The starting design is a 94-residue minibinder that lays its first strand alongside a strand of its target, an HTH asnC-type domain-containing protein from Gemmatimonadota, and covers the neighbouring surface with helices and loops.

Target sequence: MLDAVDRRLLALLQADARLGYLELGEAVGLSGPAAYQRVRKLEESGVLTGYHAAVRPGAVGRPLVAFLRVVPAAAADLRRIEETWRAMPEVAECHLLTGTVGYLVKLRLGEIVELEGHLDALRRSGCAVTVEIAVATPFERGAVPVA

Starting binder sequence: SIELRIDVSDLTERDRAELLAFFEEAARSGGRGIDDGDEFAPLFRRLKPDDVEFLAEILASPGLVVFRWEDLSPSQLRAIGAFAAGFQRLEAAR

Backbone model:
């Protein structure tokens, strides 16, 4: 069960993962070593899943966001389709939804034509696909509220 | 089947005119007035006059435009990318 110190540490680390254990400890009223042990327990329990740099996609040539709504064919091998998306680095998210549509897949692209080969493969497997291109992304938020 | 969907119902006539004028100028000038630091600049600089005719048809639509993916040429896909980027510029100006 997460206590207030755990929640404060998660908030601090989500805001700046480069904070050292001395700094974290000072922020929550712990020594550096005690803060280390708390953070290690959060990592070991899987509450804290990792550390990543945030990158602006447009700065690295991927300013476009596309969404695919994929309804698999009745006989489709869903495991194979999911593994294909998992192996595509341009696929940022893959969700199976409760509505009438099967999957919602988010991709980051430099050009829309990059979808061509994958869409052809989905078509050959009998999937119905709707393609929508984002016309704005007012914000994206990686941080999870912990309070 | 594979469909690409573009919904322009939220664009006012003023928005549509501003976007079209921007695309026309970009195609005419090769995008020379666009800041090199603009992350979308490559999408606008590739526009050709025929692409602008296609964009004009999209912007003339009252709402939802649906394309079959197999009917779209690489040129039309290029134009759609520029459309999405142009919409971003319009949103940022608000």
């Amino acid at each position: 069960m997460l206590d207030a110190v755990d929640r404060r540490l998660l908030a601090l680390l989500q805001a700046d993962a480069r904070l050292g254990y001395l700094e974290l400890g000072e922020a929550v009223g712990l020594s550096g070593p005690a803060a280390y042990q708390r953070v290690r327990k959060l990592e070991e329990s899987g509450v804290l899943t990792g550390y990543h740099a945030a990158v602006r996609p447009g700065a690295v040539g991927r300013p476009l966001v596309a969404f695919l709504r994929v309804v698999p064919a009745a006989a489709a091998d869903l495991r194979r389709i999911e593994e294909t998306w998992r192996a595509m680095p341009e696929v940022a998210e893959c969700h199976l939804l409760t509505g009438t549509v099967g999957y919602l897949v988010k991709l980051r692209l430099g050009e829309i034509v990059e979808l061509e080969g994958h869409l052809d493969a989905l078509r050959r497997s009998g999937c119905a696909v709707t393609v929508e291109i984002a016309v704005a992304t007012p914000f994206e938020r990686g941080a999870v509220p912990v309070a | 089947s594979i469909e690409l969907r573009i919904d322009v119902s939220d664009l006012t006539e003023r928005d549509r005119a501003e976007l079209l004028a921007f695309f026309e100028e970009a195609a005419r000038s090769g995008g020379r007035g666009i800041d090199d630091g603009d992350e979308f600049a490559p999408l606008f600089r590739r526009l050709k006059p025929d692409d602008v005719e296609f964009l004009a048809e999209i912007l003339a639509s009252p709402g939802l435009v649906v394309f079959r993916w197999e009917d779209l040429s690489p040129s039309q896909l290029r134009a759609i990318g520029a459309f999405a980027a142009g919409f971003q510029r319009l949103e940022a100006a608000r």

All structures here are computed, and the effect of each mutation is inferred from them rather than measured.

Binder residues S1, E3 and R5 pair with target V129 and V131 through backbone hydrogen bonds. Between them, binder I2 rests on target L119, R123 and V129, and binder L4 on target V131. From a binder loop, W69 lies against target I112, L115 and L119. The binder's fourth helix sets L77, I80, A84 and F87 against target V113, I112, I133 and V135 respectively, and its Q88 meets target V135 and A136. In the binder's second helix, F40 and L43 cover target P63 and L64, flanked by salt bridges from binder E39 to target R56 and from binder R46 to target E111.

The first variant, F83->I + Q88->L, registers as level with the starting design in predicted affinity. Both positions lie in the fourth helix. F83 only grazes target V135, and isoleucine there finds no lasting contact. Leucine at 88 keeps the packing on target V135 and A136, as suits a nonpolar side chain, but the backbone hydrogen bond to V135 disappears, as does the contact of binder A84 with target I133. These losses appear to be tolerated or offset, and the starting design is retained.

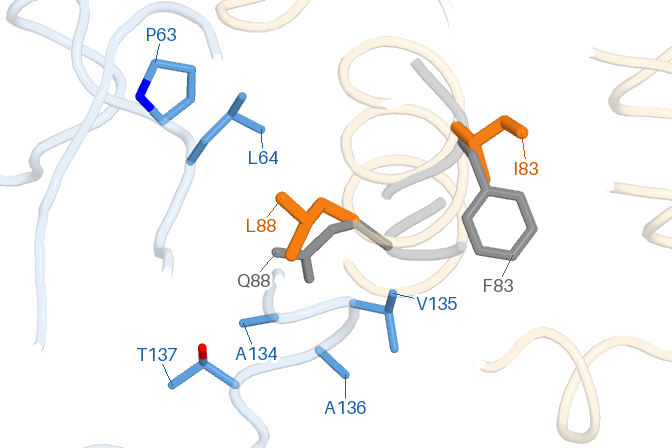
Q88->L and F83->I near target P63, L64 and A134 to T137, with old side chains in gray, new ones in orange and target residues in blue. Dashes in these pictures mark polar contacts in a single prediction; a bond that most other predictions lack is treated as absent in the text.

On evaluation, W69->N is predicted to bind far more weakly than the starting design. The broad indole ring of this loop residue spans a hydrophobic patch formed by target I112, L115 and L119. With asparagine, the binder can no longer be placed on the target with confidence. A small polar amide presumably cannot cover those aliphatic side chains, and since this is the only mutation, the result points directly to the importance of W69. The tryptophan stays.

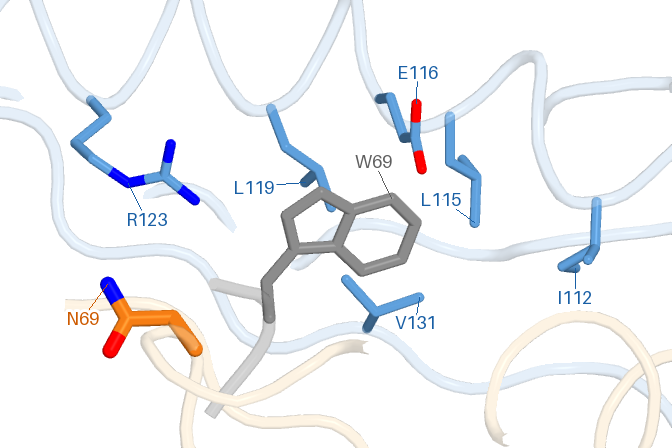
W69->N with target I112, L115, E116, L119, R123 and V131.

If Q88->R were made, binding would probably be much as it is in the starting design. The long arginine side chain still lies against target V135 and A136, and the residue gains a hydrogen bond to target T137. Against this, the backbone bond to V135 is lost and binder A84 leaves target I133. The new polar contact may simply balance what is given up, and the mutation is not kept.

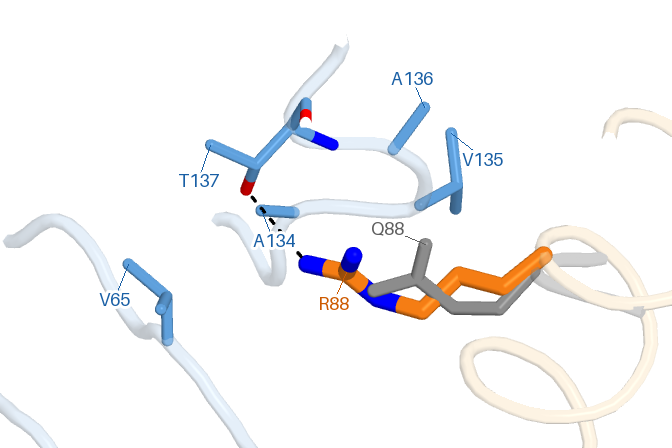
Q88->R beside target V65 and A134 to T137.

Carrying I80->M, the binder is essentially unchanged in predicted binding. Isoleucine at this fourth-helix position sits against target I112, whereas the more flexible methionine only brushes it. That contact seems to contribute little, perhaps because binder W69 also covers I112. The starting design remains the best so far.

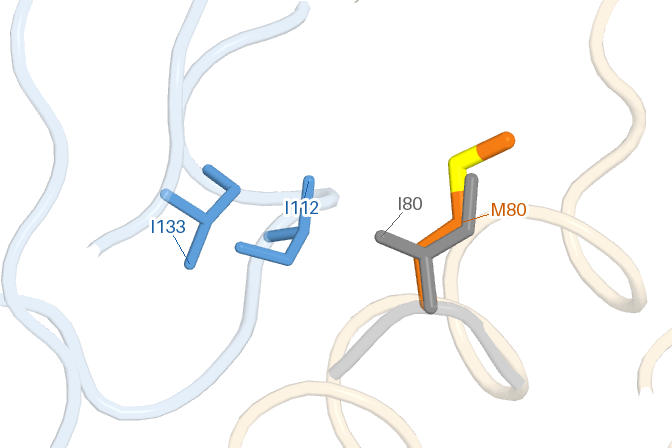
I80->M with target I112 and I133.

Q88->M probably makes no real difference to binding. Methionine is close to glutamine in length but lacks its polar amide. It preserves both the backbone hydrogen bond and the packing with target V135, while letting go of target A136. The glutamine amide therefore appears to be dispensable, though replacing it in this way earns nothing, and the variant is set aside.

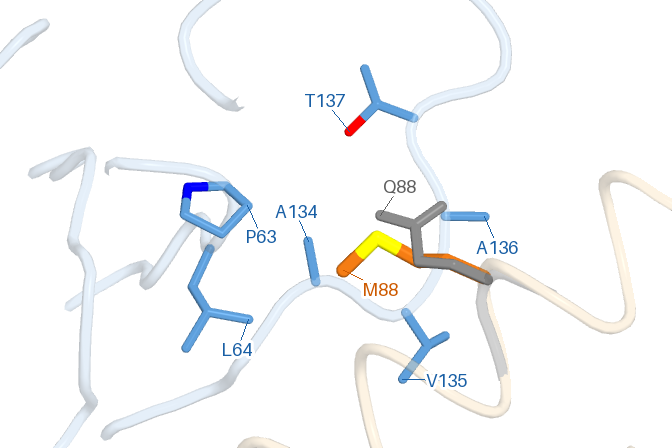
Q88->M near target P63, L64 and A134 to T137.

For Q88->H, predicted affinity is up on the starting design. Histidine retains what glutamine has, the backbone bond with target V135 and the packing on V135 and A136, and adds a hydrogen bond to the backbone of target A134. An imidazole ring offers a flat packing face and hydrogen-bonding nitrogens in one compact group. The likely advantage is that it adds a polar contact without surrendering an existing one, which leucine, arginine and methionine do not manage. This becomes the best design so far, and H88 is carried forward.

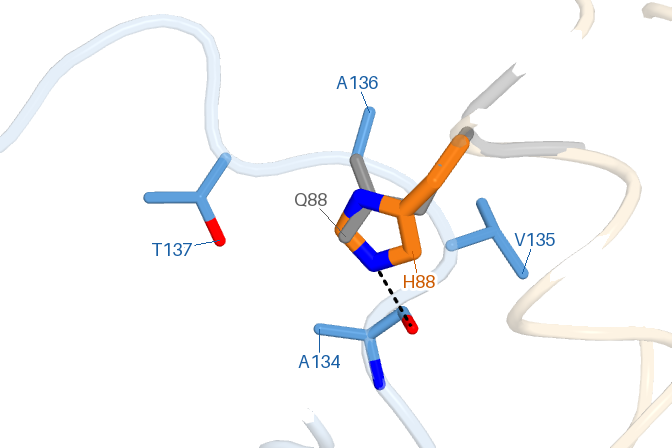
Q88->H with target A134, V135, A136 and T137.

Evaluated on that new background, S1->T + G81->S is expected to bind about as strongly as the best design so far. At the binder's amino terminus, threonine makes the same backbone hydrogen bond to target V129 as serine. In the fourth helix, G81 scarcely reaches target L64 and I112, while serine there forms a hydrogen bond to the backbone of I112. A hydroxyl must give up water to make such a bond, which may explain the lack of a net gain. Neither mutation is retained.

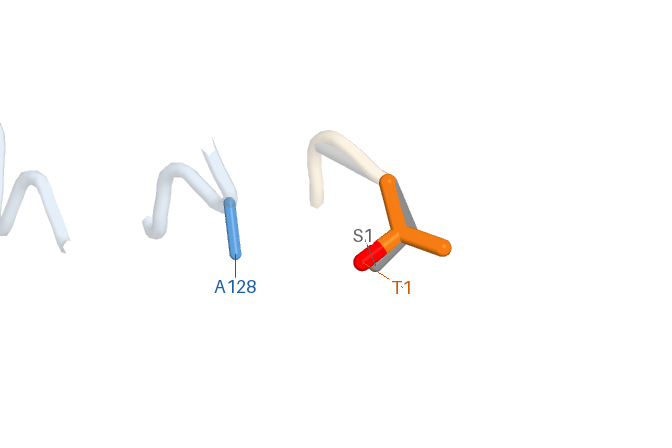
S1->T beside target A128.

Were S1->G + A17->R introduced, binding would probably be unaffected. Glycine has no side chain, yet it maintains the bond to target V129, consistent with position 1 working through its main chain whether it holds serine, threonine or glycine. Position 17, in the binder's first helix, has no persistent contact with the target as either alanine or arginine. The best design so far still carries Q88->H alone.

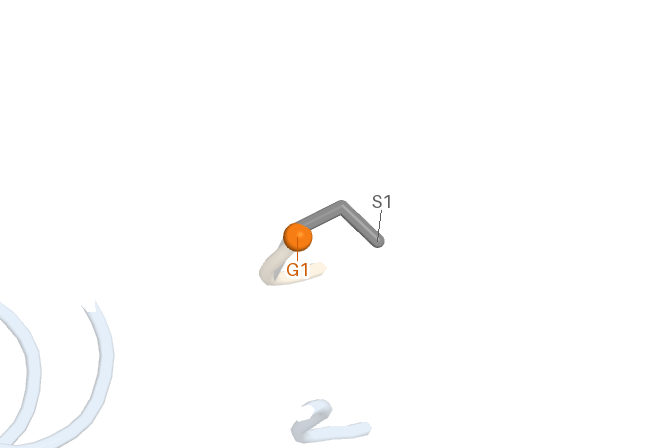
S1->G, with no target residue near enough to be drawn.

With E39->D + F87->R, the binder is improved in modelled binding relative to the best design so far. Aspartate shortens the acidic loop residue by a methylene group and keeps the salt bridge to target R56 and the contact with target G58, though it no longer packs against R56. At 87, arginine takes over from phenylalanine against target V135; its aliphatic stem can supply packing while its charged tip remains compatible with water. Elsewhere, binder W69 gains contact with target E116, and binder I80 eases away from target I112. The contacts do not reveal which mutation is responsible. Both are carried forward with H88 as the new best design so far.

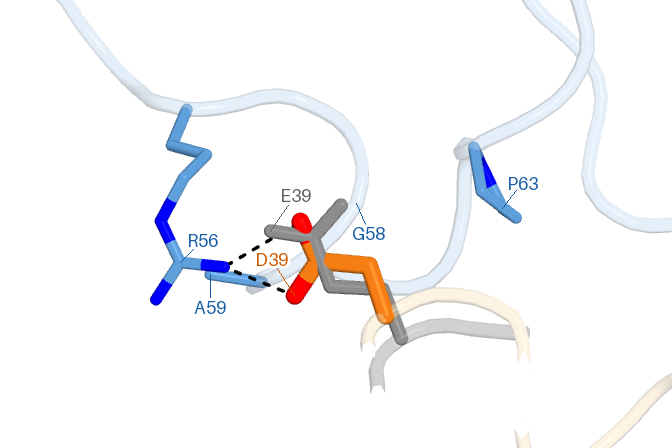
E39->D with target R56, G58, A59 and P63.

R87->L probably impairs binding. Leucine lies against target V135 just as arginine does, so the contacts alone do not explain the decline. Because D39 is unchanged, the comparison does show that arginine is preferred to leucine here, possibly for its reach or its charge. A hydrophobic partner on the target does not always call for a purely hydrophobic residue on the binder. R87 is kept.

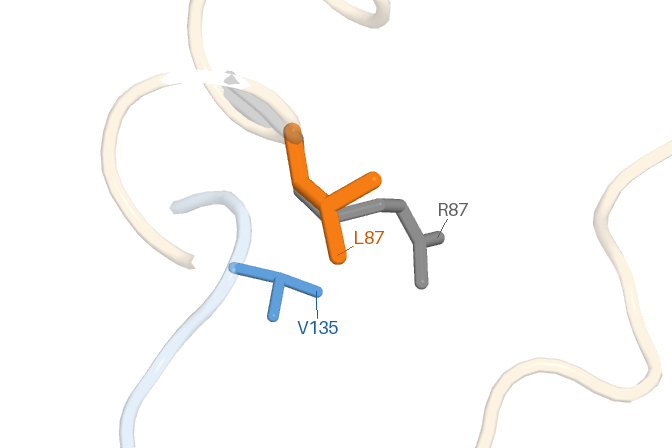
R87->L beside target V135.

For I2->W + L4->K, predicted affinity is sharply down, and no reliable bound arrangement emerges. In the best design so far, these first-strand side chains fit against the target, I2 on L119, R123 and V129, and L4 on V131. Tryptophan may be too bulky for the first site, and lysine would bring a charge onto the nonpolar surface of the second. Either could disturb the strand pairing, but their effects cannot be separated. Both are discarded.

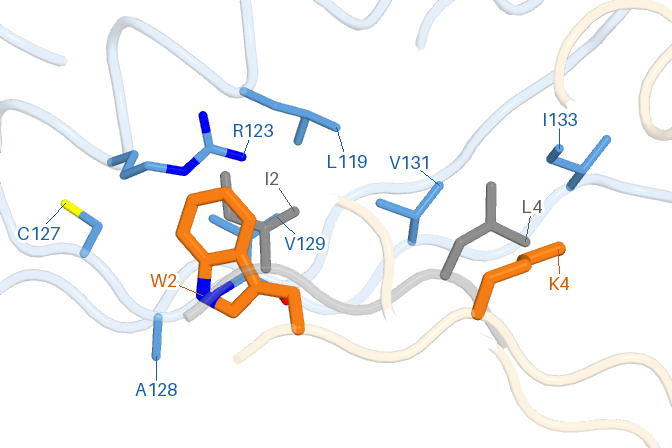
I2->W and L4->K with target L119, R123, C127, A128, V129, V131 and I133.

Assessed together, F40->I + E91->Q give a binder predicted to bind much more weakly than the best design so far. In the second helix, F40 rests on target P63, a favourable kind of pairing between an aromatic ring and proline, which the smaller isoleucine hardly reaches. E91, in the fourth helix, lies against target A136 in the current design, whereas glutamine only skims target V135. Binder H88 also loses its backbone bond to V135, and binder R46 its packing on target E111. New contacts, from binder L43 to target P63 and from binder W69 to target E116 and V131, evidently do not compensate. The pattern suggests a shift across the interface, attributable to neither mutation alone, and the variant is dropped.

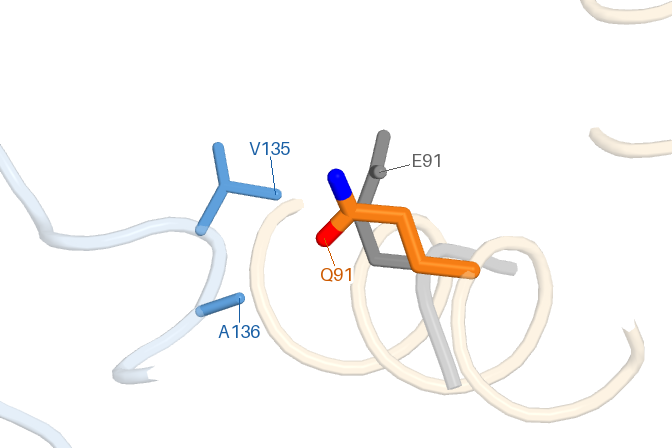
E91->Q with target V135 and A136.

If E3->Q + H88->L were made, binding would probably be compromised. Glutamine in the first strand keeps the backbone bonds to target V129 and V131, although it removes a negative charge. Leucine at 88 holds the backbone bond to target V135 and the packing on V135 and A136, but its side chain cannot hydrogen-bond to target A134. Binder W69 also loses touch with target E116. Loss of the A134 bond is a plausible cause, since it fits the earlier results at 88, but a contribution from position 3 cannot be excluded. E3 and H88 remain.

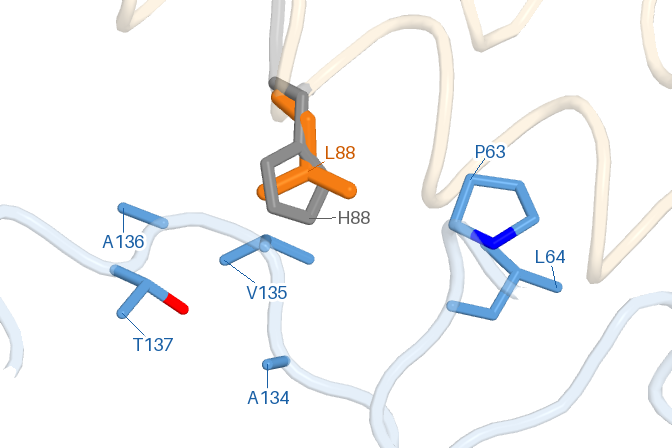
H88->L near target P63, L64 and A134 to T137.

Bearing A84->R + R87->H, the binder is severely impaired in computed binding relative to the best design so far. The small A84 sits against target I133; arginine there extends to V135 as well, and histidine at 87 still meets V135. Although binder I80 regains target I112, the far end of the helix suffers: H88 loses both its backbone bond and its packing with target V135, and E91 leaves target A136. A bulky residue at 84 may wedge the helix away, though removing R87 could also cost something, as it does with leucine. Neither mutation is adopted.

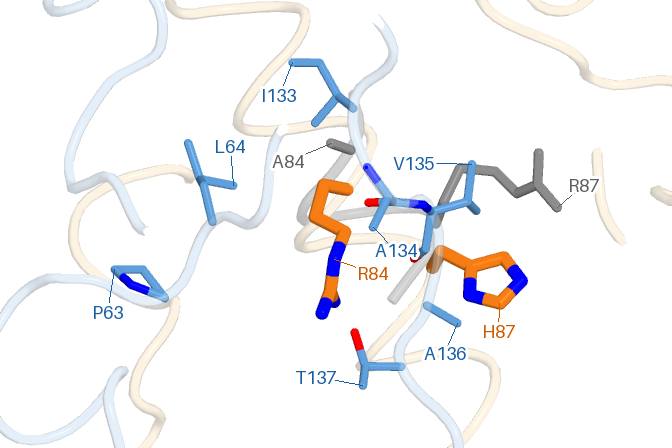
A84->R and R87->H with target P63, L64 and I133 to T137.

I80->V probably leaves binding about where it is. In the best design so far, I80 makes only glancing contact with target I112, and valine, though smaller, settles against it. Binder W69 exchanges its packing on target E116 for a hydrogen bond and also reaches target V131. As with methionine earlier, the closeness of position 80 to I112 seems to matter little, and isoleucine is retained.

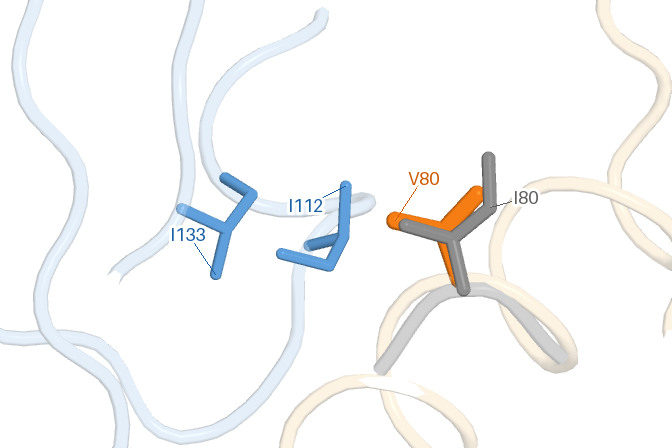
I80->V with target I112 and I133.

The best design overall is thus E39->D + F87->R + Q88->H. Its interface is modelled with confidence, and it is predicted to bind far better than the starting design.

Final binder sequence: SIELRIDVSDLTERDRAELLAFFEEAARSGGRGIDDGDDFAPLFRRLKPDDVEFLAEILASPGLVVFRWEDLSPSQLRAIGAFAAGRHRLEAAR

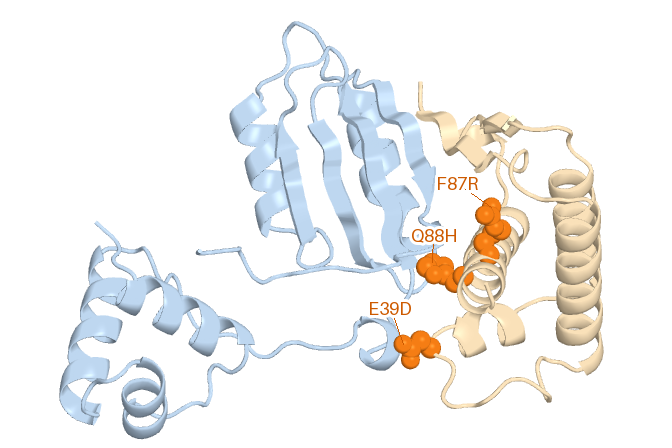
The whole final complex, with the target in pale blue, the binder in pale orange and the side chains that differ from the start as orange spheres.

Against this target, the predictions favour a binder strand paired with target V129 and V131, carrying aliphatic side chains such as I2 and L4, together with a large aromatic residue, W69, over target I112, L115 and L119. Along the binder's fourth helix they favour histidine at 88, which both packs and bonds to the backbone of target A134, and arginine over leucine at 87, against target V135. On the less direct evidence of paired mutations, which also underlies the choices at 2 and 4, they favour a small residue at 84 facing target I133, phenylalanine at 40 on target P63, glutamate at 91 by target A136, and aspartate at 39 opposite target R56. Binder positions 1, 17, 80 and 81 tolerate the substitutions tried. The changes to avoid, by these predictions, are a small polar residue at 69, bulk combined with charge on the strand's packing face, and combinations that loosen the end of the fourth helix from target V135 and A136.